User: What surface does this antibody Fv cover on its target, an aromatic ring hydroxylase from Archangiaceae?

Target: MSVRESIADLVARYAWAYDTRDWDALIACFTPDASLTLRVTGGDLVGPFRGHAEIMRLMRDSAAAQDDRRRHVCTNLVVDLSGPGAATARSYLTLISVRDGRLDVLSTGTYTDEVVQAGESWRLRSRHIELDLPSDGRRPR

Starting Fv: VH: QVQLQESGPGLVAPSQSLSITCTVSGFSLSSYNVNWVRQPPGKGLEWLGMIKRNGKTYYNSALKSRLSISKDNSKSQVFLKMNSLHTDDTARYYCARDNFIMMRYWGQGTTLTVSS VL: DIVLTQSPASLSASVGETVTITCRASGNIGSSVAWYQQKQGKSPQLLVYYANKLVDGVPSRFSGSGSGTQYSLKINSLQPEDFGSYYCQHRDPSPVTFGGGTKLEIK

Co-folded model of the target and the binder:
């Protein structure tokens, strides 16, 4: 598997893990010292959440507060190698929600990632999530 | 720039109804939740309820039977209605924008006095 | 409903001191704890969200900590502008509740 293919798989695996509440798979996407930040356009920077414990607390709490079925659809992946075993990755997020028989696009945004090779696999050293709208929302009818 | 502004009647008699309007600007009510919080003179903060971006409402359990929150997204307005007022409902009433994680932006509040 | 018990209810301290305000929950509230400062005649201002994250622009002398049912707000090197009331808040489980408040007076 090429470096790009491995990083594309990592980005997809994160989305699958969160959407299926596979917390073991989600934590495995991050290095132990990883950081996560997020911002809704026009709002404050949230985080950084550092290390597996803080990141997973955020993920579990967010999922527990959500009452819909979500699909994090990641597209437009661009990978820029920055050295041996290191790269940046940028991708688009389309956040889709299903609830009460309705399908809505809740938000769009971008991921800006620093990724590093750990043995045979690649992991997130950092992820910044920039959302155009809050991910908590439900849509007006 | 994000702004919230409460407006209400100021003075109301006991047993009557309260209607307070929160007018917002700099953001869409279709994208953010709005909370109502009150503070009696010299006392602490009390959460009254919330309307989510999708229109679903949640209320303080003790006040639920007397409260109604609604909104008009096209007018950028959120409405708080409270029935059967008591003198204990005398307070400053706030609306606050909420992004699920934090109530970051608050209005200045409007004072309601319930007195005969 | 979760009851948040703040202590102390009031506190006097000198400029330069370190103070800690506590918030104890009647049940597990996870990490969705916030702390607010309210100065006389003003709206509440958010200081801390998610138990230990500072809002941009809040001085680094403020810090939050805690887990489960026990949370704290710490103010290092107290300044004259820090006097006022402080409130903890949780948002999960619903409904949202606030603590009773702590009035901080500067000697």
């Amino acid at each position: 598997m090429s470096v790009r293919e491995s990083i594309a798989d990592l980005v997809a695996r994160y989305a699958w893990a969160y959407d299926t509440r596979d917390w073991d798979a989600l934590i495995a996407c991050f290095t132990p010292d990883a950081s996560l930040t997020l911002r809704v356009t026009g709002g404050d920077l949230v985080g950084p959440f550092r290390g597996h414990a803080e990141i997973m607390r955020l993920m579990r709490d967010s999922a527990a507060a959500q009452d819909d079925r979500r699909r994090h659809v990641c597209t437009n992946l661009v990978v820029d190698l920055s050295g041996p075993g290191a790269a940046t990755a940028r991708s688009y997020l389309t956040l889709i929600s299903v609830r009460d028989g309705r399908l809505d696009v809740l938000s769009t945004g971008t991921y800006t990632d620093e990724v590093v090779q750990a043995g045979e696999s690649w992991r997130l050293r950092s992820r910044h999530i920039e959302l155009d709208l809050p991910s908590d929302g439900r849509r007006p009818r | 720039q994000v702004q919230l502004q409460e407006s209400g009647p100021g003075l109301v008699a006991p047993s009557q109804s309260l209607s307070i309007t929160c007018t917002v600007s700099g953001f869409s009510l279709s994208s953010y939740n709005v909370n109502w919080v009150r503070q009696p003179p010299g006392k602490g903060l009390e959460w009254l309820g919330m309307i989510k971006r999708n229109g679903k409402t949640y209320y303080n359990s003790a006040l639920k039977s007397r409260l109604s929150i609604s909104k008009d997204n096209s007018k950028s307005q959120v409405f708080l209605k409270m029935n059967s007022l008591h003198t204990d409902d005398t307070a400053r009433y706030y609306c606050a924008r909420d992004n699920f994680i934090m109530m970051r932006y608050w209005g200045q509040g409007t004072t309601l006095t319930v007195s005969s | 409903d979760i009851v948040l018990t703040q202590s102390p209810a009031s506190l006097s301290a000198s400029v330069g001191e370190t103070v800690t305000i506590t918030c104890r929950a009647s049940g597990n509230i996870g990490s969705s704890v916030a702390w607010y400062q309210q100065k006389q005649g003003k709206s509440p201002q958010l200081l801390v969200y998610y138990a230990n994250k500072l809002v941009d622009g809040v001085p680094s002398r403020f810090s939050g900590s805690g887990s489960g049912t026990q949370y704290s707000l710490k103010i290092n090197s107290l300044q004259p502008e820090d006097f006022g009331s402080y409130y903890c808040q949780h948002r999960d489980p619903s409904p949202v509740t606030f603590g009773g408040g702590t009035k901080l007076e500067i000697k």

Model: It covers hydrophobic V46, F49 and L58, charged D44, E54, R57 and D61, and a loop carrying P134 and D136. Antibody residues are marked heavy or light and numbered sequentially along each chain; unmarked residues are the target's. All structures and binding outcomes here are computed, not measured.

User: Light K53, in CDR-L2, lies against F49, hydrogen-bonds to the P48 backbone and salt-bridges E54. Verdict on light K53V?

Model: Predicted to be severely detrimental. The variant has no reliable pose, probably because valine lacks lysine's reach and charge.

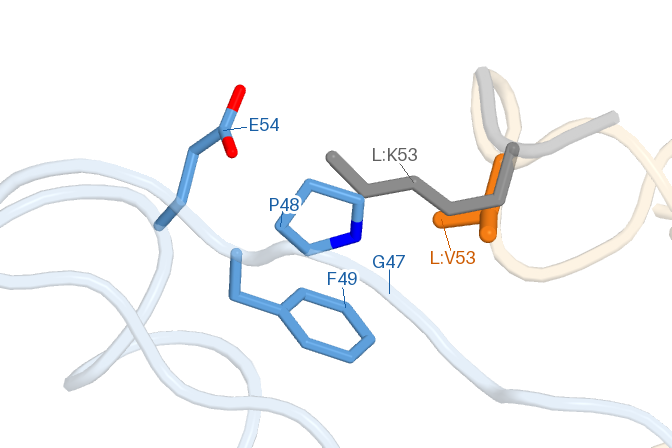
Light K53V overlaid on the earlier pose near P48, F49 and E54, with the old side chain gray, the new orange and target residues blue. These views use one predicted model apiece and draw its polar contacts as dashes; the description keeps to bonds found in a majority of the models.

User: Light S94, in CDR-L3, makes no steady contact. Does light S94N raise, lower or preserve binding?

Model: It raises predicted binding and becomes the incumbent. Asparagine makes no steady contact either, and the pose shifts, breaking heavy K52's salt bridge to D136. The contacts don't explain the gain.

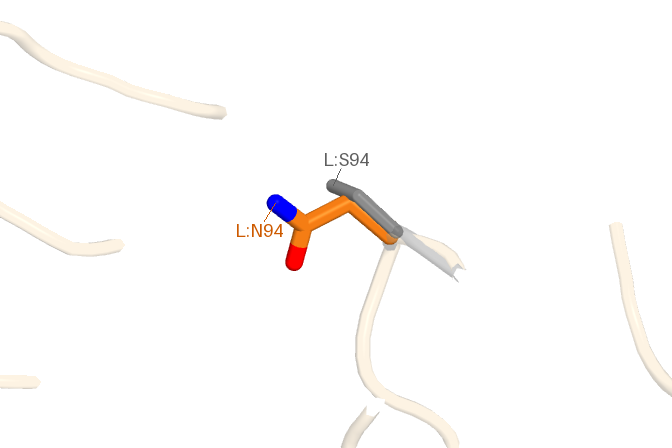
Light S94N, with no target residue close enough to draw.

User: Next is heavy L29Y/S31F/R53F with light N52D. Heavy L29 has no steady contact, heavy S31 meets P134, heavy R53 bonds to D136, and light N52 grazes E54. Weaker or stronger grip?

Model: Much weaker, in the model. The pose shifts, both phenylalanines reach L133, and light D52 pairs with R57. The added bulk may fit poorly, but no single mutation can be blamed.

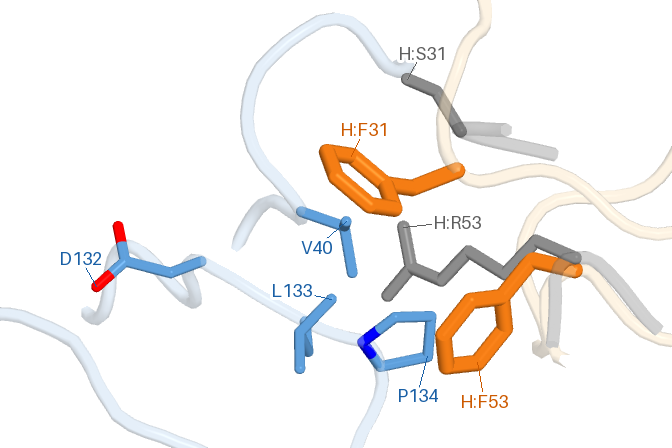
Heavy R53F/S31F near L133 and P134.

User: Heavy S30 rests against R139, heavy R53 pairs with D136, and light S31 and S32 brush R57. Does heavy S30G/R53G with light S31R/S32D cost anything?

Model: Yes, predicted binding falls. In a different pose, neither glycine keeps a steady contact. Light D32 pairs with R138, but light R31 sits against R57, a possible repulsion.

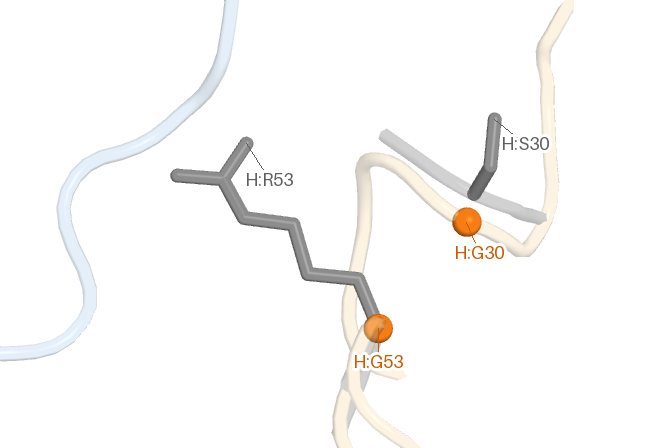
Heavy R53G/S30G, with no target residue within drawing range.

User: Is binding lower or higher after heavy R53Y alone, replacing that CDR-H2 salt bridge to D136?

Model: Far lower, by prediction. Tyrosine meets P134, but the pose shifts and heavy Y32 loses its own contact there. An aromatic ring may be awkward beside this loop.

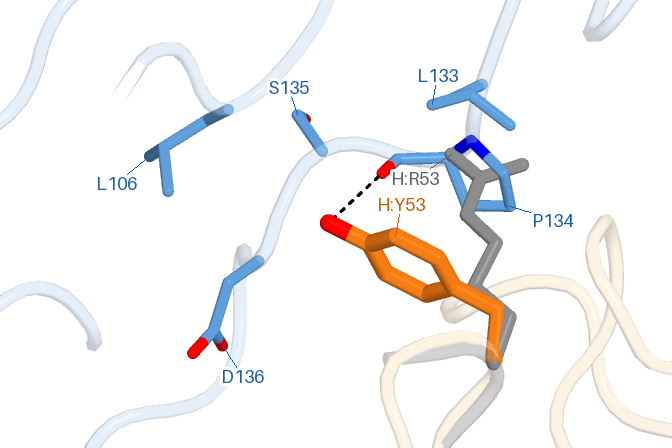
Heavy R53Y near L133, P134 and D136.

User: Heavy I101 contacts V46 and L58, heavy Y105 skims D44, light Y50 touches F49 and hydrogen-bonds to D61, and light D92 pairs with R57. True or false: heavy I101T/Y105L with light Y50L/D92E favors binding.

Model: False; it is predicted to disfavor binding heavily, and no dependable pose emerges. Losing tyrosine's ring and hydroxyl, or putting polar threonine against hydrophobic residues, could be responsible.

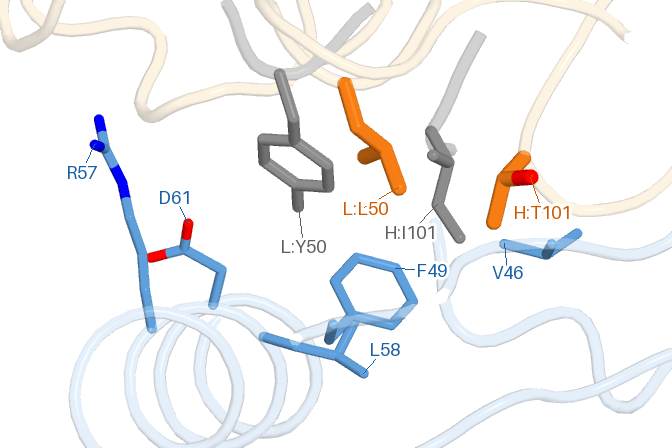
Light Y50L and heavy I101T beside V46, F49, L58 and D61.

User: Light G30, in CDR-L1, hydrogen-bonds to R57 through its backbone. Verdict on light G30D?

Model: Beneficial in the model, making it the incumbent. Aspartate keeps that bond and adds a salt bridge to R57, so charge pairing is the likely reason.

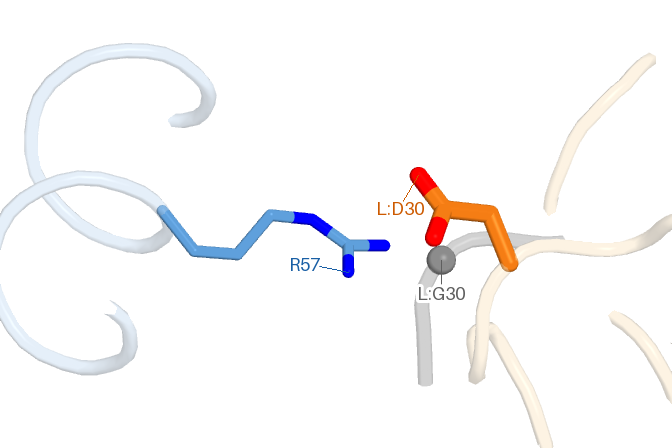
Light G30D beside R57.

User: Heavy I101, in CDR-H3, sits against V46 and L58. What does heavy I101V do to binding?

Model: It lowers predicted binding. One carbon smaller, valine hardly reaches either residue, which suggests looser hydrophobic packing.

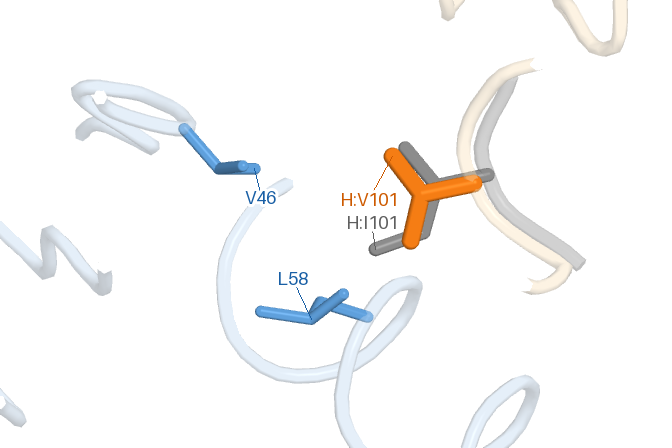
Heavy I101V beside V46 and L58.

User: Heavy R53 now hydrogen-bonds to the A65 backbone, while heavy N99, in CDR-H3, has no steady partner. Does heavy R53A/N99Y weaken or strengthen the grip?

Model: It strengthens the modelled grip, and both mutations enter the incumbent. The pose shifts, and alanine only skirts D136 to R138. Tyrosine lies across V40, G43, D44 and V46, hydrogen-bonding to the V40 and D44 backbones. That blend of packing and polar bonding plausibly helps, though neither mutation is tested alone.

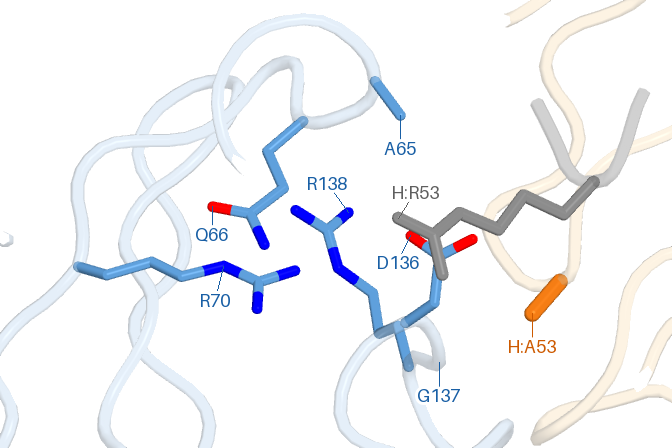
Heavy R53A near A65, D136, G137 and R138.

User: Light N52, in CDR-L2, only grazes E54. Does light N52L cost us anything?

Model: Yes, a great deal of predicted binding. Leucine grazes E54 too, so the contacts leave the loss unexplained.

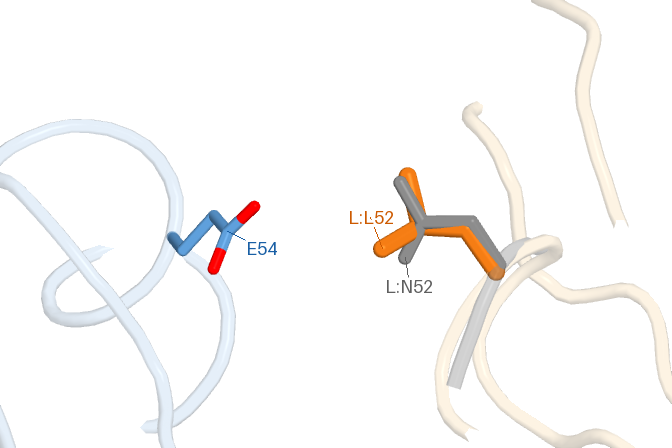
Light N52L near E54.

User: Heavy S31, in CDR-H1, touches P134. Is binding lower or higher after heavy S31L?

Model: Neither; the prediction is essentially the same, and the incumbent stays. Leucine adds contact with L133, perhaps offset by heavy N33 losing its hydrogen bond to D136.

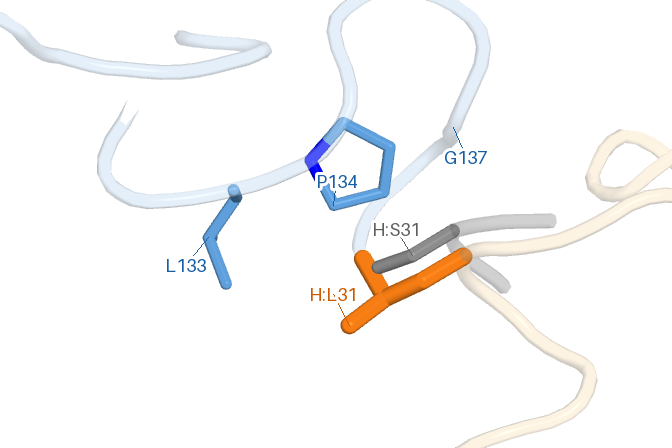
Heavy S31L beside L133 and P134.

User: Heavy N54 hydrogen-bonds to D67 and touches R99; heavy F100 nestles among L38, R39, V40, V46 and L131. True or false: heavy N54L/F100I favors binding.

Model: False; computed binding drops. Leucine stays against R99 but loses D67, isoleucine keeps only L38, and heavy Y99 loses its hydrogen bonds. The hydrophobic patch probably prefers a broad ring, though either mutation could contribute.

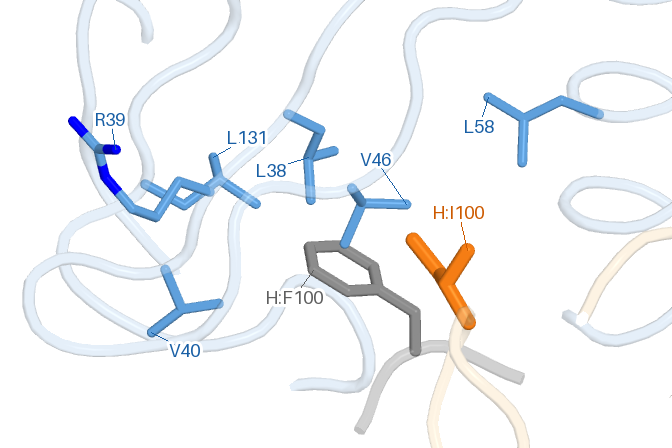
Heavy F100I among L38, V40, V46 and L131.

User: Light K53 still engages P48, F49 and E54. Verdict on light K53A?

Model: Strongly detrimental, as modelled. Alanine holds none of those contacts. Together with the valine variant, this suggests the site needs length, positive charge or both.

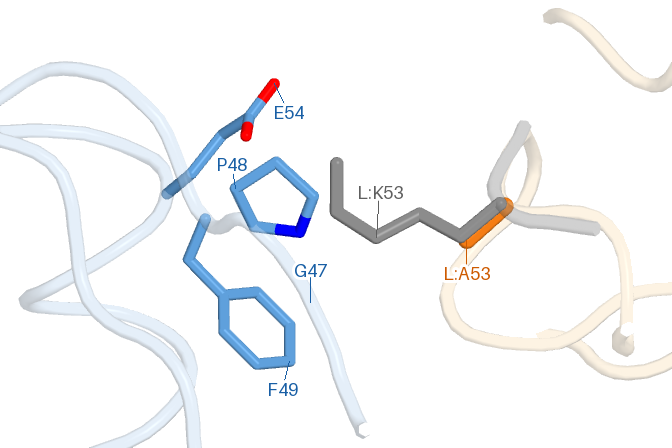
Light K53A near P48, F49 and E54.

User: Heavy K56, in CDR-H2, leans on D67. Does heavy K56R raise, lower or preserve binding?

Model: It preserves predicted binding, leaving the incumbent unchanged. Arginine salt-bridges D67 but approaches positive R99, and the effects may cancel.

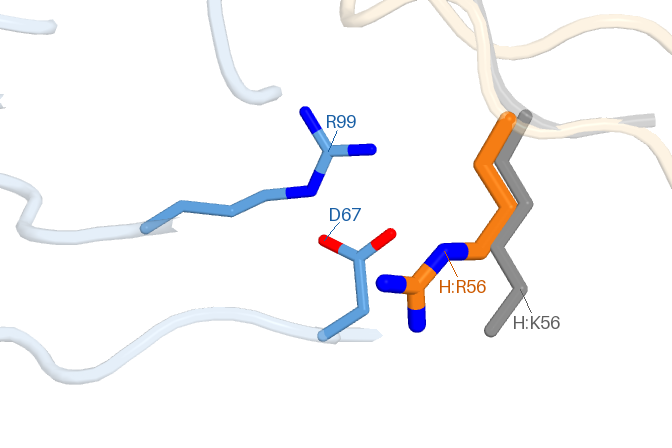
Heavy K56R near D67 and R99.

User: Heavy S31 touches P134, heavy K56 touches D67, heavy I101 now lacks steady contact, and light P93 rests on A64 and A65. Does heavy S31L/K56R/I101L with light P93G weaken or strengthen the grip?

Model: It strengthens the predicted grip, and all four mutations are kept. Heavy L31 and R56 repeat their earlier contacts, heavy L101 reaches D61, and light G93 eases away from the alanines. Heavy M102 also gains V46. Since heavy S31L and K56R are each neutral alone, the gain presumably comes from the other two or from the combination.

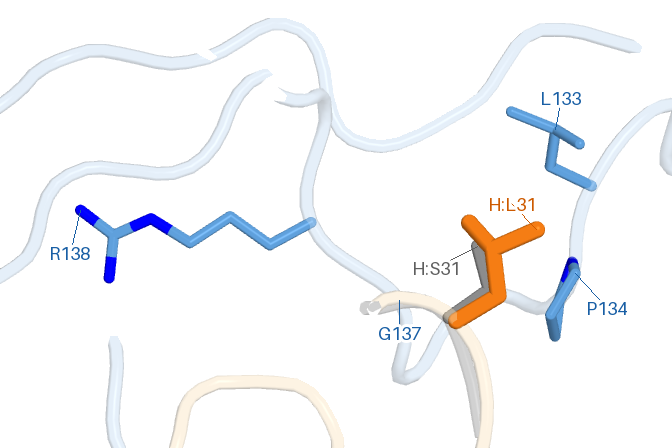
Heavy S31L beside L133, P134 and G137.

User: Which design is best overall?

Model: That last variant, carrying heavy S31L/R53A/K56R/N99Y/I101L and light G30D/P93G/S94N. Its interface is confidently modelled, and its predicted binding is far better than the starting design's.

Final Fv: VH: QVQLQESGPGLVAPSQSLSITCTVSGFSLSLYNVNWVRQPPGKGLEWLGMIKANGRTYYNSALKSRLSISKDNSKSQVFLKMNSLHTDDTARYYCARDYFLMMRYWGQGTTLTVSS VL: DIVLTQSPASLSASVGETVTITCRASGNIDSSVAWYQQKQGKSPQLLVYYANKLVDGVPSRFSGSGSGTQYSLKINSLQPEDFGSYYCQHRDGNPVTFGGGTKLEIK

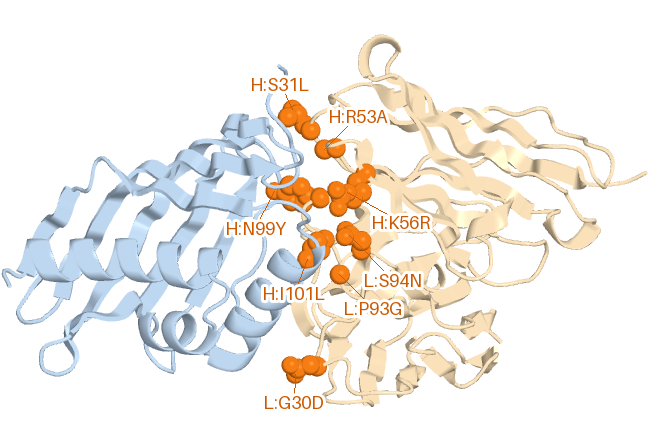
The final complex, with the target pale blue, the binder pale orange and mutated side chains as orange spheres.

User: What does this target want from a binder?

Model: The predictions favor aromatic residues at heavy 99 and 100, covering V40 and V46, with tyrosine also bonding to the target's backbone. Light Y49 and Y50 extend that packing to F49 and L58, although none of these rings is tested in isolation. The clearest single-mutation evidence supports lysine at light 53, reaching past F49 to E54, and aspartate at light 30, facing R57. Asparagine is favored at light 52 and 94, for less evident reasons.

Heavy 31 and 56 appear tolerant, and heavy 101 seems to suit isoleucine or leucine. The predictions disfavor short, uncharged side chains at light 53, leucine at light 52, valine at heavy 101 and aromatic rings at heavy 53, where the best design has a small alanine.